# Side-chain replacements in a nanobody against a Rhodobacterales head-tail adaptor

The target was a head-tail adaptor from Rhodobacterales: MQSGKLQHRIDLQRQTETLGPGRVPVQTWATYASGRADLRQAGVSEFLTTYGEGVTNNAVFLLRWLPGVSVADRVLHGGKVWNIVAIAEIGRRKGLELRVVAA

The starting binder was a nanobody (VHH): EVQLVESGGGLVQPGGSLRLSCAASGRTISTISMAWYRQAPGKGRELVAGIFDSGYINYADSVKGRFTISRDNAKNTLYLQMNSLRPEDTAVYYCAALAPPFDDDDDFIHPVRTYWGQGTLVTVSS

Structure prediction before any mutation:
Amino acid sequence: MQSGKLQHRIDLQRQTETLGPGRVPVQTWATYASGRADLRQAGVSEFLTTYGEGVTNNAVFLLRWLPGVSVADRVLHGGKVWNIVAIAEIGRRKGLELRVVAA
Amino acid sequence: EVQLVESGGGLVQPGGSLRLSCAASGRTISTISMAWYRQAPGKGRELVAGIFDSGYINYADSVKGRFTISRDNAKNTLYLQMNSLRPEDTAVYYCAALAPPFDDDDDFIHPVRTYWGQGTLVTVSS
């Protein structure tokens, strides 16, 4: 991962519970972290092997390491929402690889 | 440190329009995510609209098609255009900024903190 070459801005979001109308709990998405990432497109055969046929519009985000990201979180990028399907640590806490599909 | 000052609230009849402004200082808003929240009496604070650094814009279902969030980076100001106002839109409207506690020009992902304005009251009544 090259410092200073990460040109894509992303937000990482997690669901939180808030009080809605009538004090009814609702789940809302809240940004808990933001910054820059590199964007790569994974090969179609790699995605088909891991996540099955028919998965299109997928991507791989490479970012500096951040603890606590889970597959229940989502990524905002390029004006749209991406669901996280896999997370891998790069090096020893140097980076994260987030494999995502369009929501 | 981010400071946010809302303005533009007031009393308006149902079906009317208002434009809320949120002047930001201490941070350039073009590099952070911002949002409008509202809180009606006796209720929790709810998201109305968000405009995120990533380019994503979302609206609460109750305001889609009626409200528009926007920003003017040159004026460092966030806006909420509210059309076709209804009595259930009555609330204190808060500007929020989601940013790290420091202004750091690096390639890292940083945890964010929410900064709140003081709010501006919107009353929709006959």

The site lay mostly on the target's strands. The binder's CDR2 covered target L76 and the stretch from G78 to V81, and together with CDR1 it reached target R9 and D11. CDR3 ran alongside target residues T31 to R36 and extended to L63, R64, L66 and the N-terminal segment.

All structures and binding outcomes described here were computed predictions, and none was measured. Residues are numbered sequentially along each chain, without an antibody numbering scheme. Each trial was built on, and compared with, the best design so far, called the incumbent.

## Trial 1: Y56W

Binder Y56, in CDR2, lay against target L76, G79, K80 and V81. Its replacement by tryptophan was predicted to diminish binding, and the starting design remained the incumbent. The variant had no reliable pose to inspect, but the larger indole may have fitted this patch less well than the phenol.

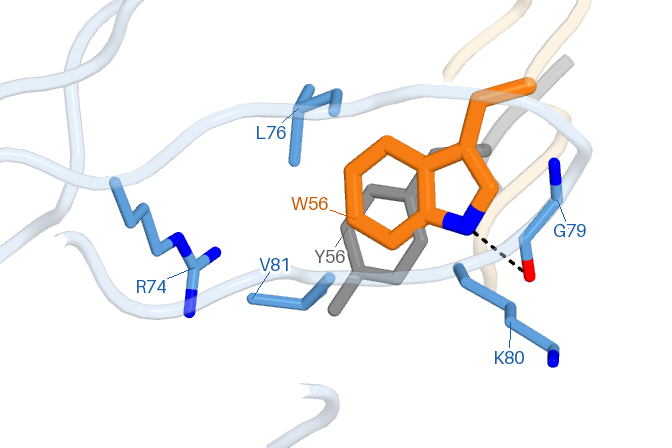
Y56W beside target L76, G79, K80 and V81, with the old side chain in gray, the new one in orange and target residues in blue. Each close-up shows one of several predicted models, with close polar atoms joined by dashes; the description keeps to bonds found in a majority of the models.

## Trial 2: D107N

In CDR3, binder D107 touched target S3 and L6 and hydrogen-bonded to the backbone of G4. Asparagine kept its shape while removing its charge. This replacement was expected to hurt badly and was dropped. The binder could no longer be placed with confidence, which suggested that the carboxylate mattered, perhaps as a hydrogen-bond acceptor.

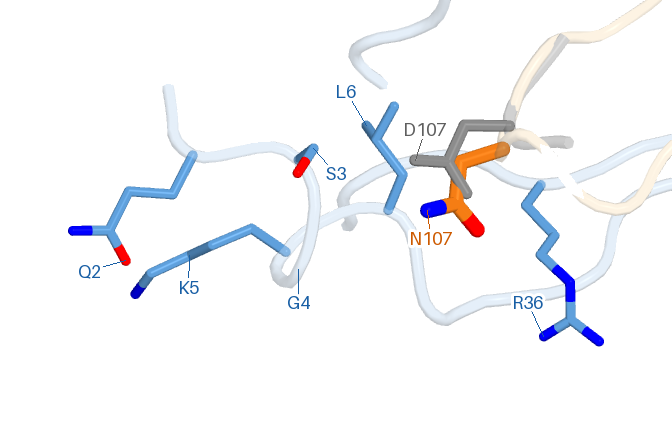
D107N with target S3, G4, L6 and R36.

## Trial 3: Y56F/F108T

This pair removed the hydroxyl from binder Y56, on the patch around target L76, and put threonine in place of binder F108, which leaned on target R64. By the score, the variant was far inferior to the incumbent. No dependable complex emerged, and the loss could not be assigned to either replacement.

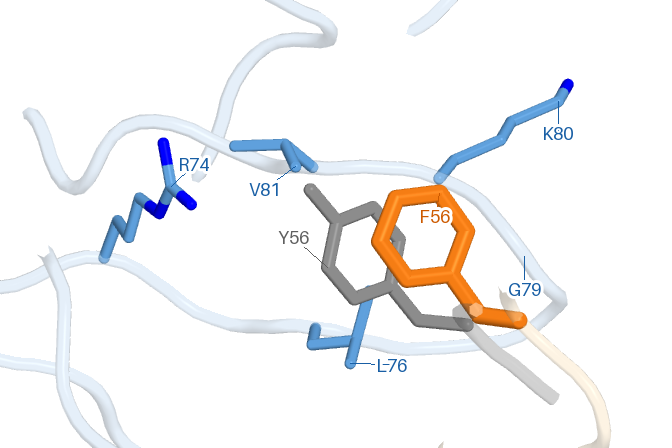
Y56F among target R74, L76, K80 and V81.

## Trial 4: F52N/D53K

Two CDR2 neighbors changed together: F52, which contacted target L76, and D53, which formed a salt bridge with target R9. The pair was predicted to diminish binding sharply and was not kept. The pose was uncertain. Lysine beside arginine could have been repulsive, and asparagine gave up a hydrophobic ring, but the trial did not separate these effects.

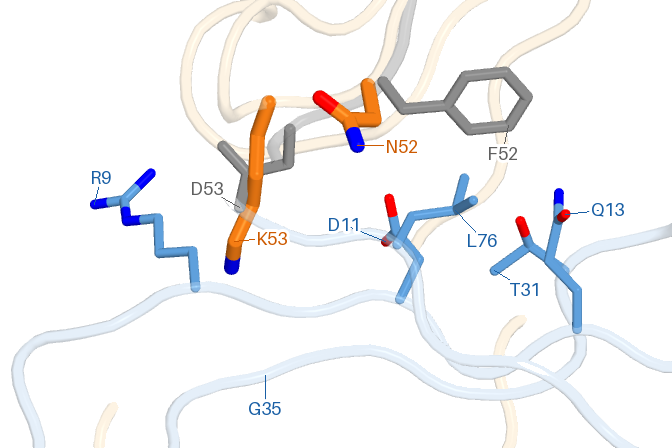
F52N/D53K overlaid on the earlier design's pose, near target R9, D11 and L76.

## Trial 5: Y56M/D107L

Methionine replaced the binder ring that covered target L76 and G79 to V81, while leucine replaced the aspartate bonded to target G4. The result was much inferior by the score, so the incumbent stood. There were no trustworthy new contacts to read. Leucine's side chain cannot accept a hydrogen bond, though losing the ring may also have contributed.

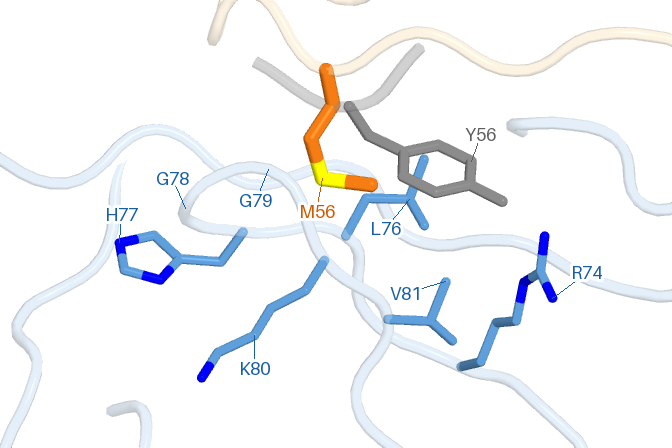
Y56M superposed on the earlier design's pose, with target L76 and G79 to V81.

## Trial 6: F108G

Binder F108, whose ring rested on target R64, lost its side chain altogether. The replacement was predicted to boost binding, and this variant became the incumbent. In place of the R64 contact, G108 made a main-chain hydrogen bond with the backbone of target R36. Glycine's conformational freedom probably let CDR3 settle against the target strand, a pairing apparently worth more than the ring.

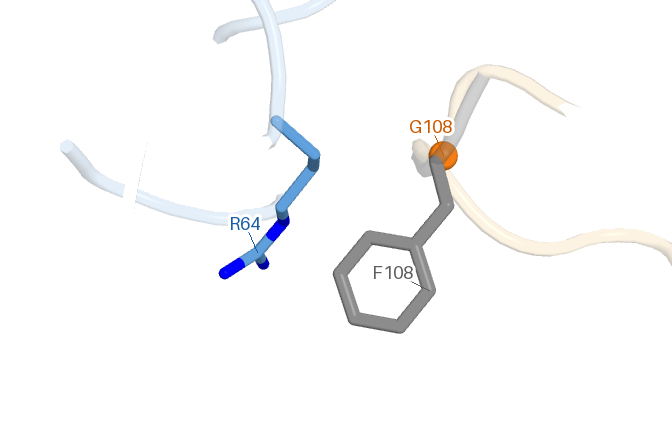
F108G next to target R64.

## Trial 7: Y56N/I109Y

Binder I109 nestled among target I10, S34, G35, R36, L63 and L66. It became tyrosine, while binder Y56, over target L76, became asparagine. Together they were expected to hurt severely, and neither was retained. With no convincing pose, both remained suspects: one brought a bulky ring and a hydroxyl to a largely hydrophobic site, and the other stripped a ring from its patch.

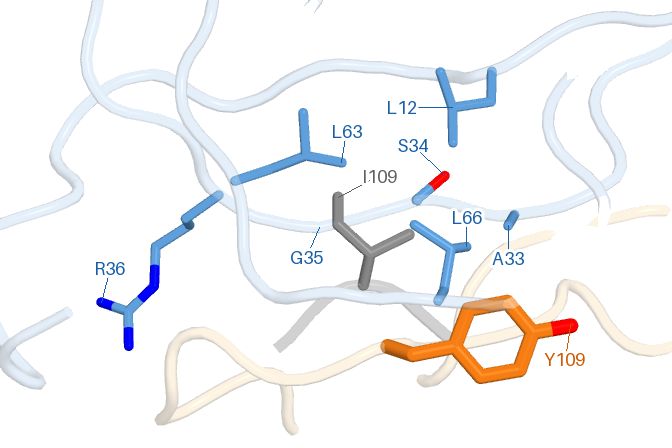
I109Y surrounded by target L12, S34, G35, L63 and L66.

## Trial 8: Y56N

Here asparagine alone replaced the binder tyrosine lying across target L76, G79, K80 and V81. Predicted binding diminished greatly, and Y56 stayed. Although the complex was poorly defined, this replacement was evidently enough for a large loss without I109Y. Taken with Y56W, it suggested that the patch suited a ring of about tyrosine's size.

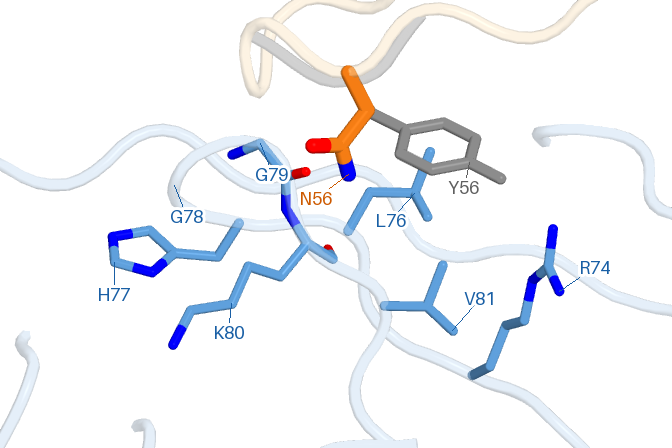
Y56N laid onto the earlier design's pose, beside target L76 through V81.

## Trial 9: I109F

Phenylalanine replaced binder I109, enlarging the hydrophobic group held between target I10, L63, L66 and S34 to R36. This design was far inferior by the score and was set aside. It gave no reliable binding geometry. The ring may have been hard to accommodate with the surrounding binder residues as they then stood.

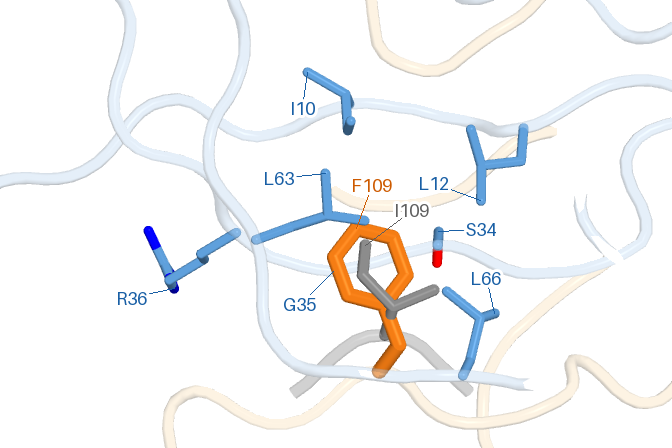
I109F amid target I10, L12, G35, L63 and L66.

## Trial 10: S33I

Binder S33, in CDR1, hydrogen-bonded to target D11. Exchanging it for isoleucine was expected to hurt a great deal, so serine was kept. The binder's placement became doubtful, plausibly because a branched hydrocarbon both removed the hydrogen bond and crowded a charged group.

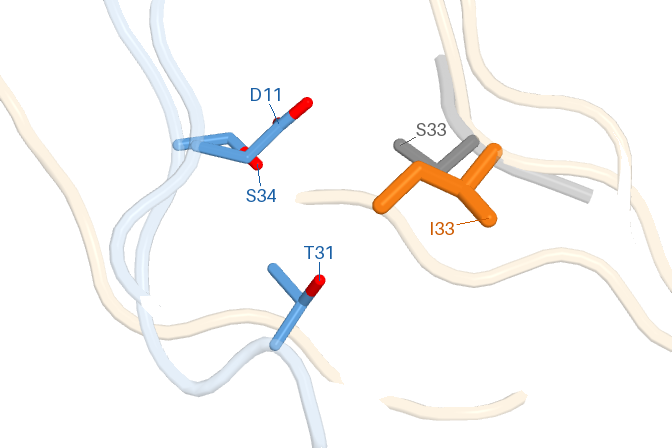
S33I with target D11, T31 and S34.

## Trial 11: T31D

Binder T31, also in CDR1, touched target R9, and aspartate put a negative charge near that arginine. Predicted binding was essentially unchanged, and the incumbent held. D31 still touched R9 but formed no salt bridge, which may be why the complementary charge brought no clear benefit.

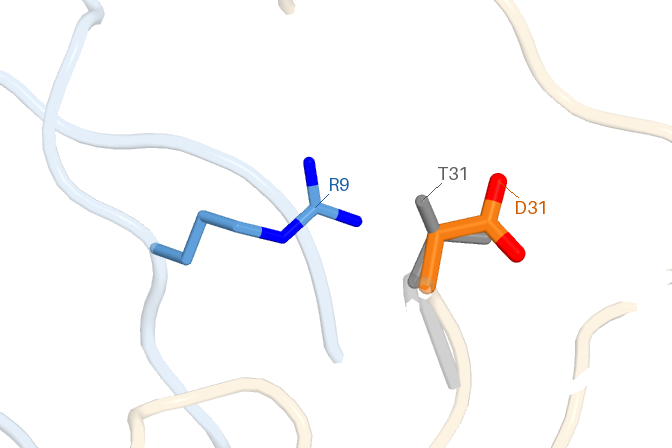
Binder T31D alongside target R9.

## Trial 12: D53S

Binder D53 lay against target R9 and was salt-bridged to it. Serine, smaller and neutral, was expected to help, and it joined G108 in the incumbent. S53 hydrogen-bonded to target D11 instead, and neighboring binder S54 gained a hydrogen bond to the backbone of target L76. Removing a negative charge close to D11 may have more than repaid the lost salt bridge.

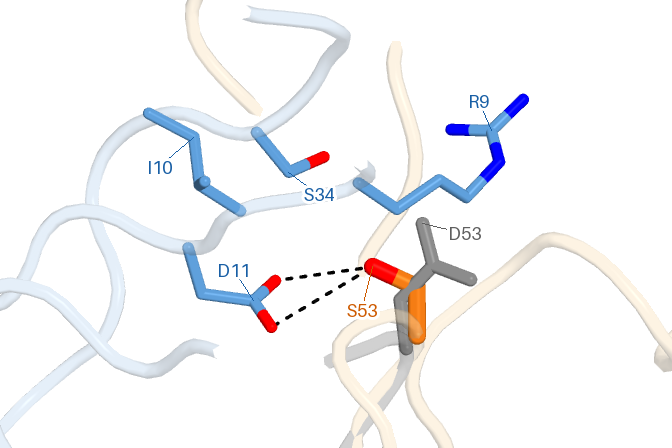
D53S near target R9, I10 and D11.

## Trial 13: F52Y/S53I

Binder F52, by now touching target D11 and L76, gained a hydroxyl, while isoleucine replaced the S53 that bonded to D11. The pair was superior by the score, and both replacements were carried forward.

Y52 kept the same partners, and I53 lay against target R9 and I10. Binder S54 gained contact with target H77 and a backbone hydrogen bond with G79, while losing its I10 contact and its bond to L76. The backbone of binder D106 also picked up a hydrogen bond to target R36. Added nonpolar contact and a small resettling of the loops could explain the gain, but neither replacement could be credited alone.

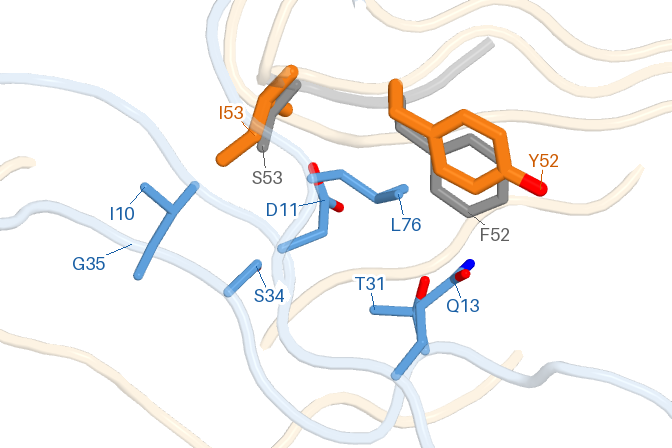
F52Y/S53I with target I10, D11, S34 and L76.

## Trial 14: Y56F/V112P

Binder V112 lay along target T31 to S34 and shared a backbone hydrogen bond with Y32. It became proline, and binder Y56, on the target's L76 patch, became phenylalanine. The combination was predicted to diminish binding steeply and was discarded. No credible pose was available, but proline lacks an amide hydrogen and could have disrupted the backbone pairing. The role of the tyrosine hydroxyl remained unresolved.

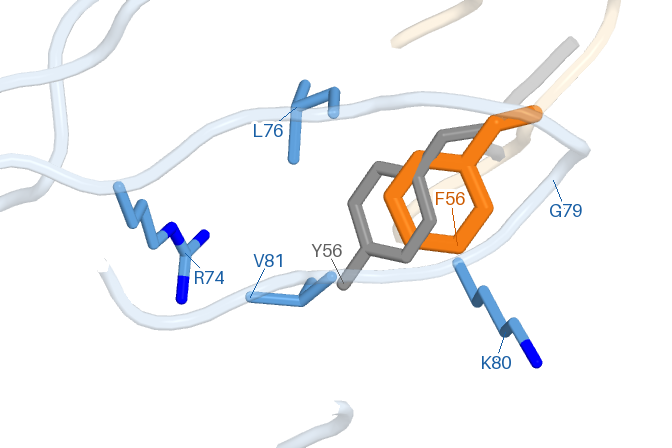
Y56F overlaid on the earlier design's pose, with target L76, G79, K80 and V81.

## Trial 15: I109F/H110G

Binder I109, then contacting target I10, L12, A33 to G35, L63 and L66, became phenylalanine. Adjacent H110, whose backbone bonded to that of target S34, became glycine. The variant was about level by the score and did not displace the incumbent.

F109 reached the same target residues and G110 preserved the backbone bond, although binder S54 lost its backbone hydrogen bond to target D11. Unlike in trial 9, the ring was tolerated. Glycine may have given the loop room to adjust, but positions 52 and 53 had also changed in the meantime.

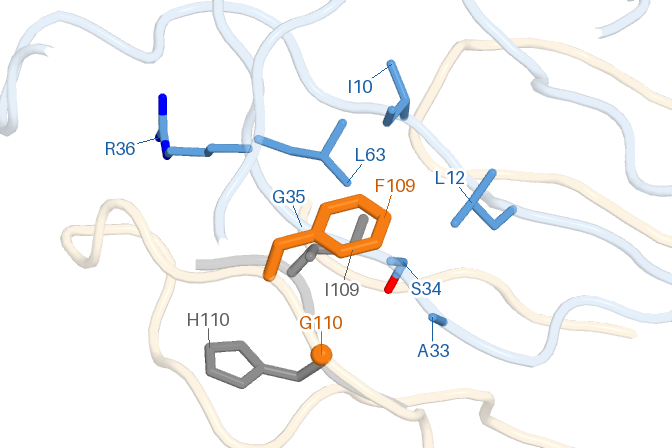
I109F/H110G against target I10, L12, A33 to R36 and L63.

## Trial 16: T31Y

Binder T31 only grazed target R9 in the incumbent. The much larger tyrosine was expected neither to help nor to hurt, and threonine remained. Y31 made fuller contact with R9, yet this result and that of T31D suggested a peripheral position with little influence.

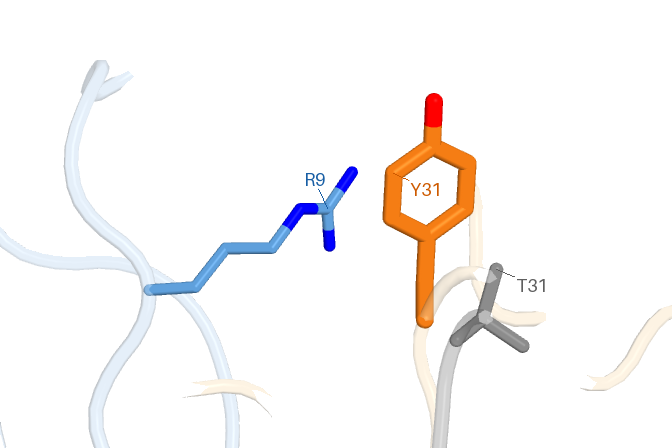
Binder T31Y beside target R9.

## Trial 17: V112P

Proline alone replaced binder V112, which contacted target T31 to S34 and paired with the backbone of Y32. It was predicted to diminish binding drastically, and valine was retained. The pose was again unreliable, with a lost backbone bond or a distorted loop the likely cause. V112P could therefore account for the outcome of trial 14, though that did not show Y56F to be harmless.

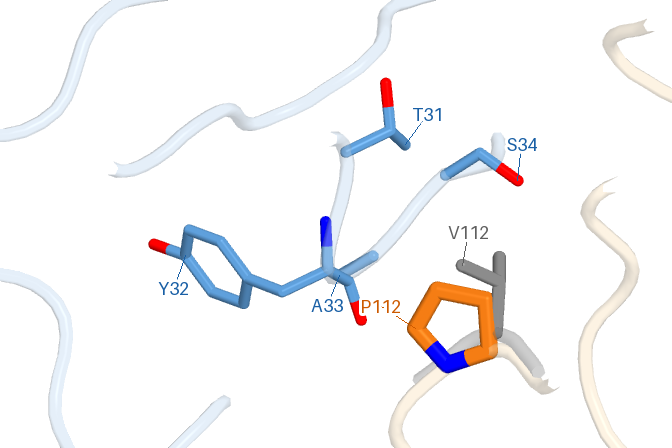
V112P superposed on the earlier design's pose, along target T31, Y32, A33 and S34.

## The design with F52Y/D53I/F108G

The best design overall carried three replacements relative to the start: EVQLVESGGGLVQPGGSLRLSCAASGRTISTISMAWYRQAPGKGRELVAGIYISGYINYADSVKGRFTISRDNAKNTLYLQMNSLRPEDTAVYYCAALAPPFDDDDDGIHPVRTYWGQGTLVTVSS

It was far superior to the starting design by the score, and its interface was predicted with moderate confidence. In this model, binder D107 hydrogen-bonded to target Q7, binder P111 touched target L66, and framework K43 reached target P21.

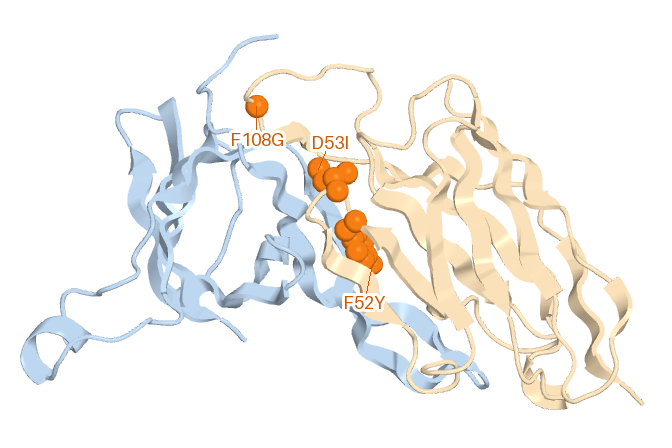
The whole final complex, with the target in pale blue, the binder in pale orange and the side chains that differ from the start as orange spheres.

## What this target wants from a binder

The predictions favored a CDR3 that paired its backbone with the target's, through binder positions 108, 110 and 112 opposite target R36, S34 and Y32. Glycine suited 108, and valine suited 112. Position 109 filled the hydrophobic site by target I10, L63 and L66, where isoleucine was the safer choice and phenylalanine was tolerated only in a later design that included G110. Aspartate was preferred at 107, and binder D105, never varied, supplied a salt bridge to target R36.

In the other loops, the predictions favored tyrosine at 56 over target L76 and G79 to V81, and the combination of Y52 and I53 near target R9 to D11. Serines at binder 33 and 54 hydrogen-bonded to target D11, although only the former was tested. Binder position 31 made little difference.

The replacements to avoid, on these predictions, were proline at 112, a bulky hydrophobe at 33, tryptophan or asparagine at 56, and loss of the carboxylate at 107. Placing an acid near target R9 offered no predicted advantage.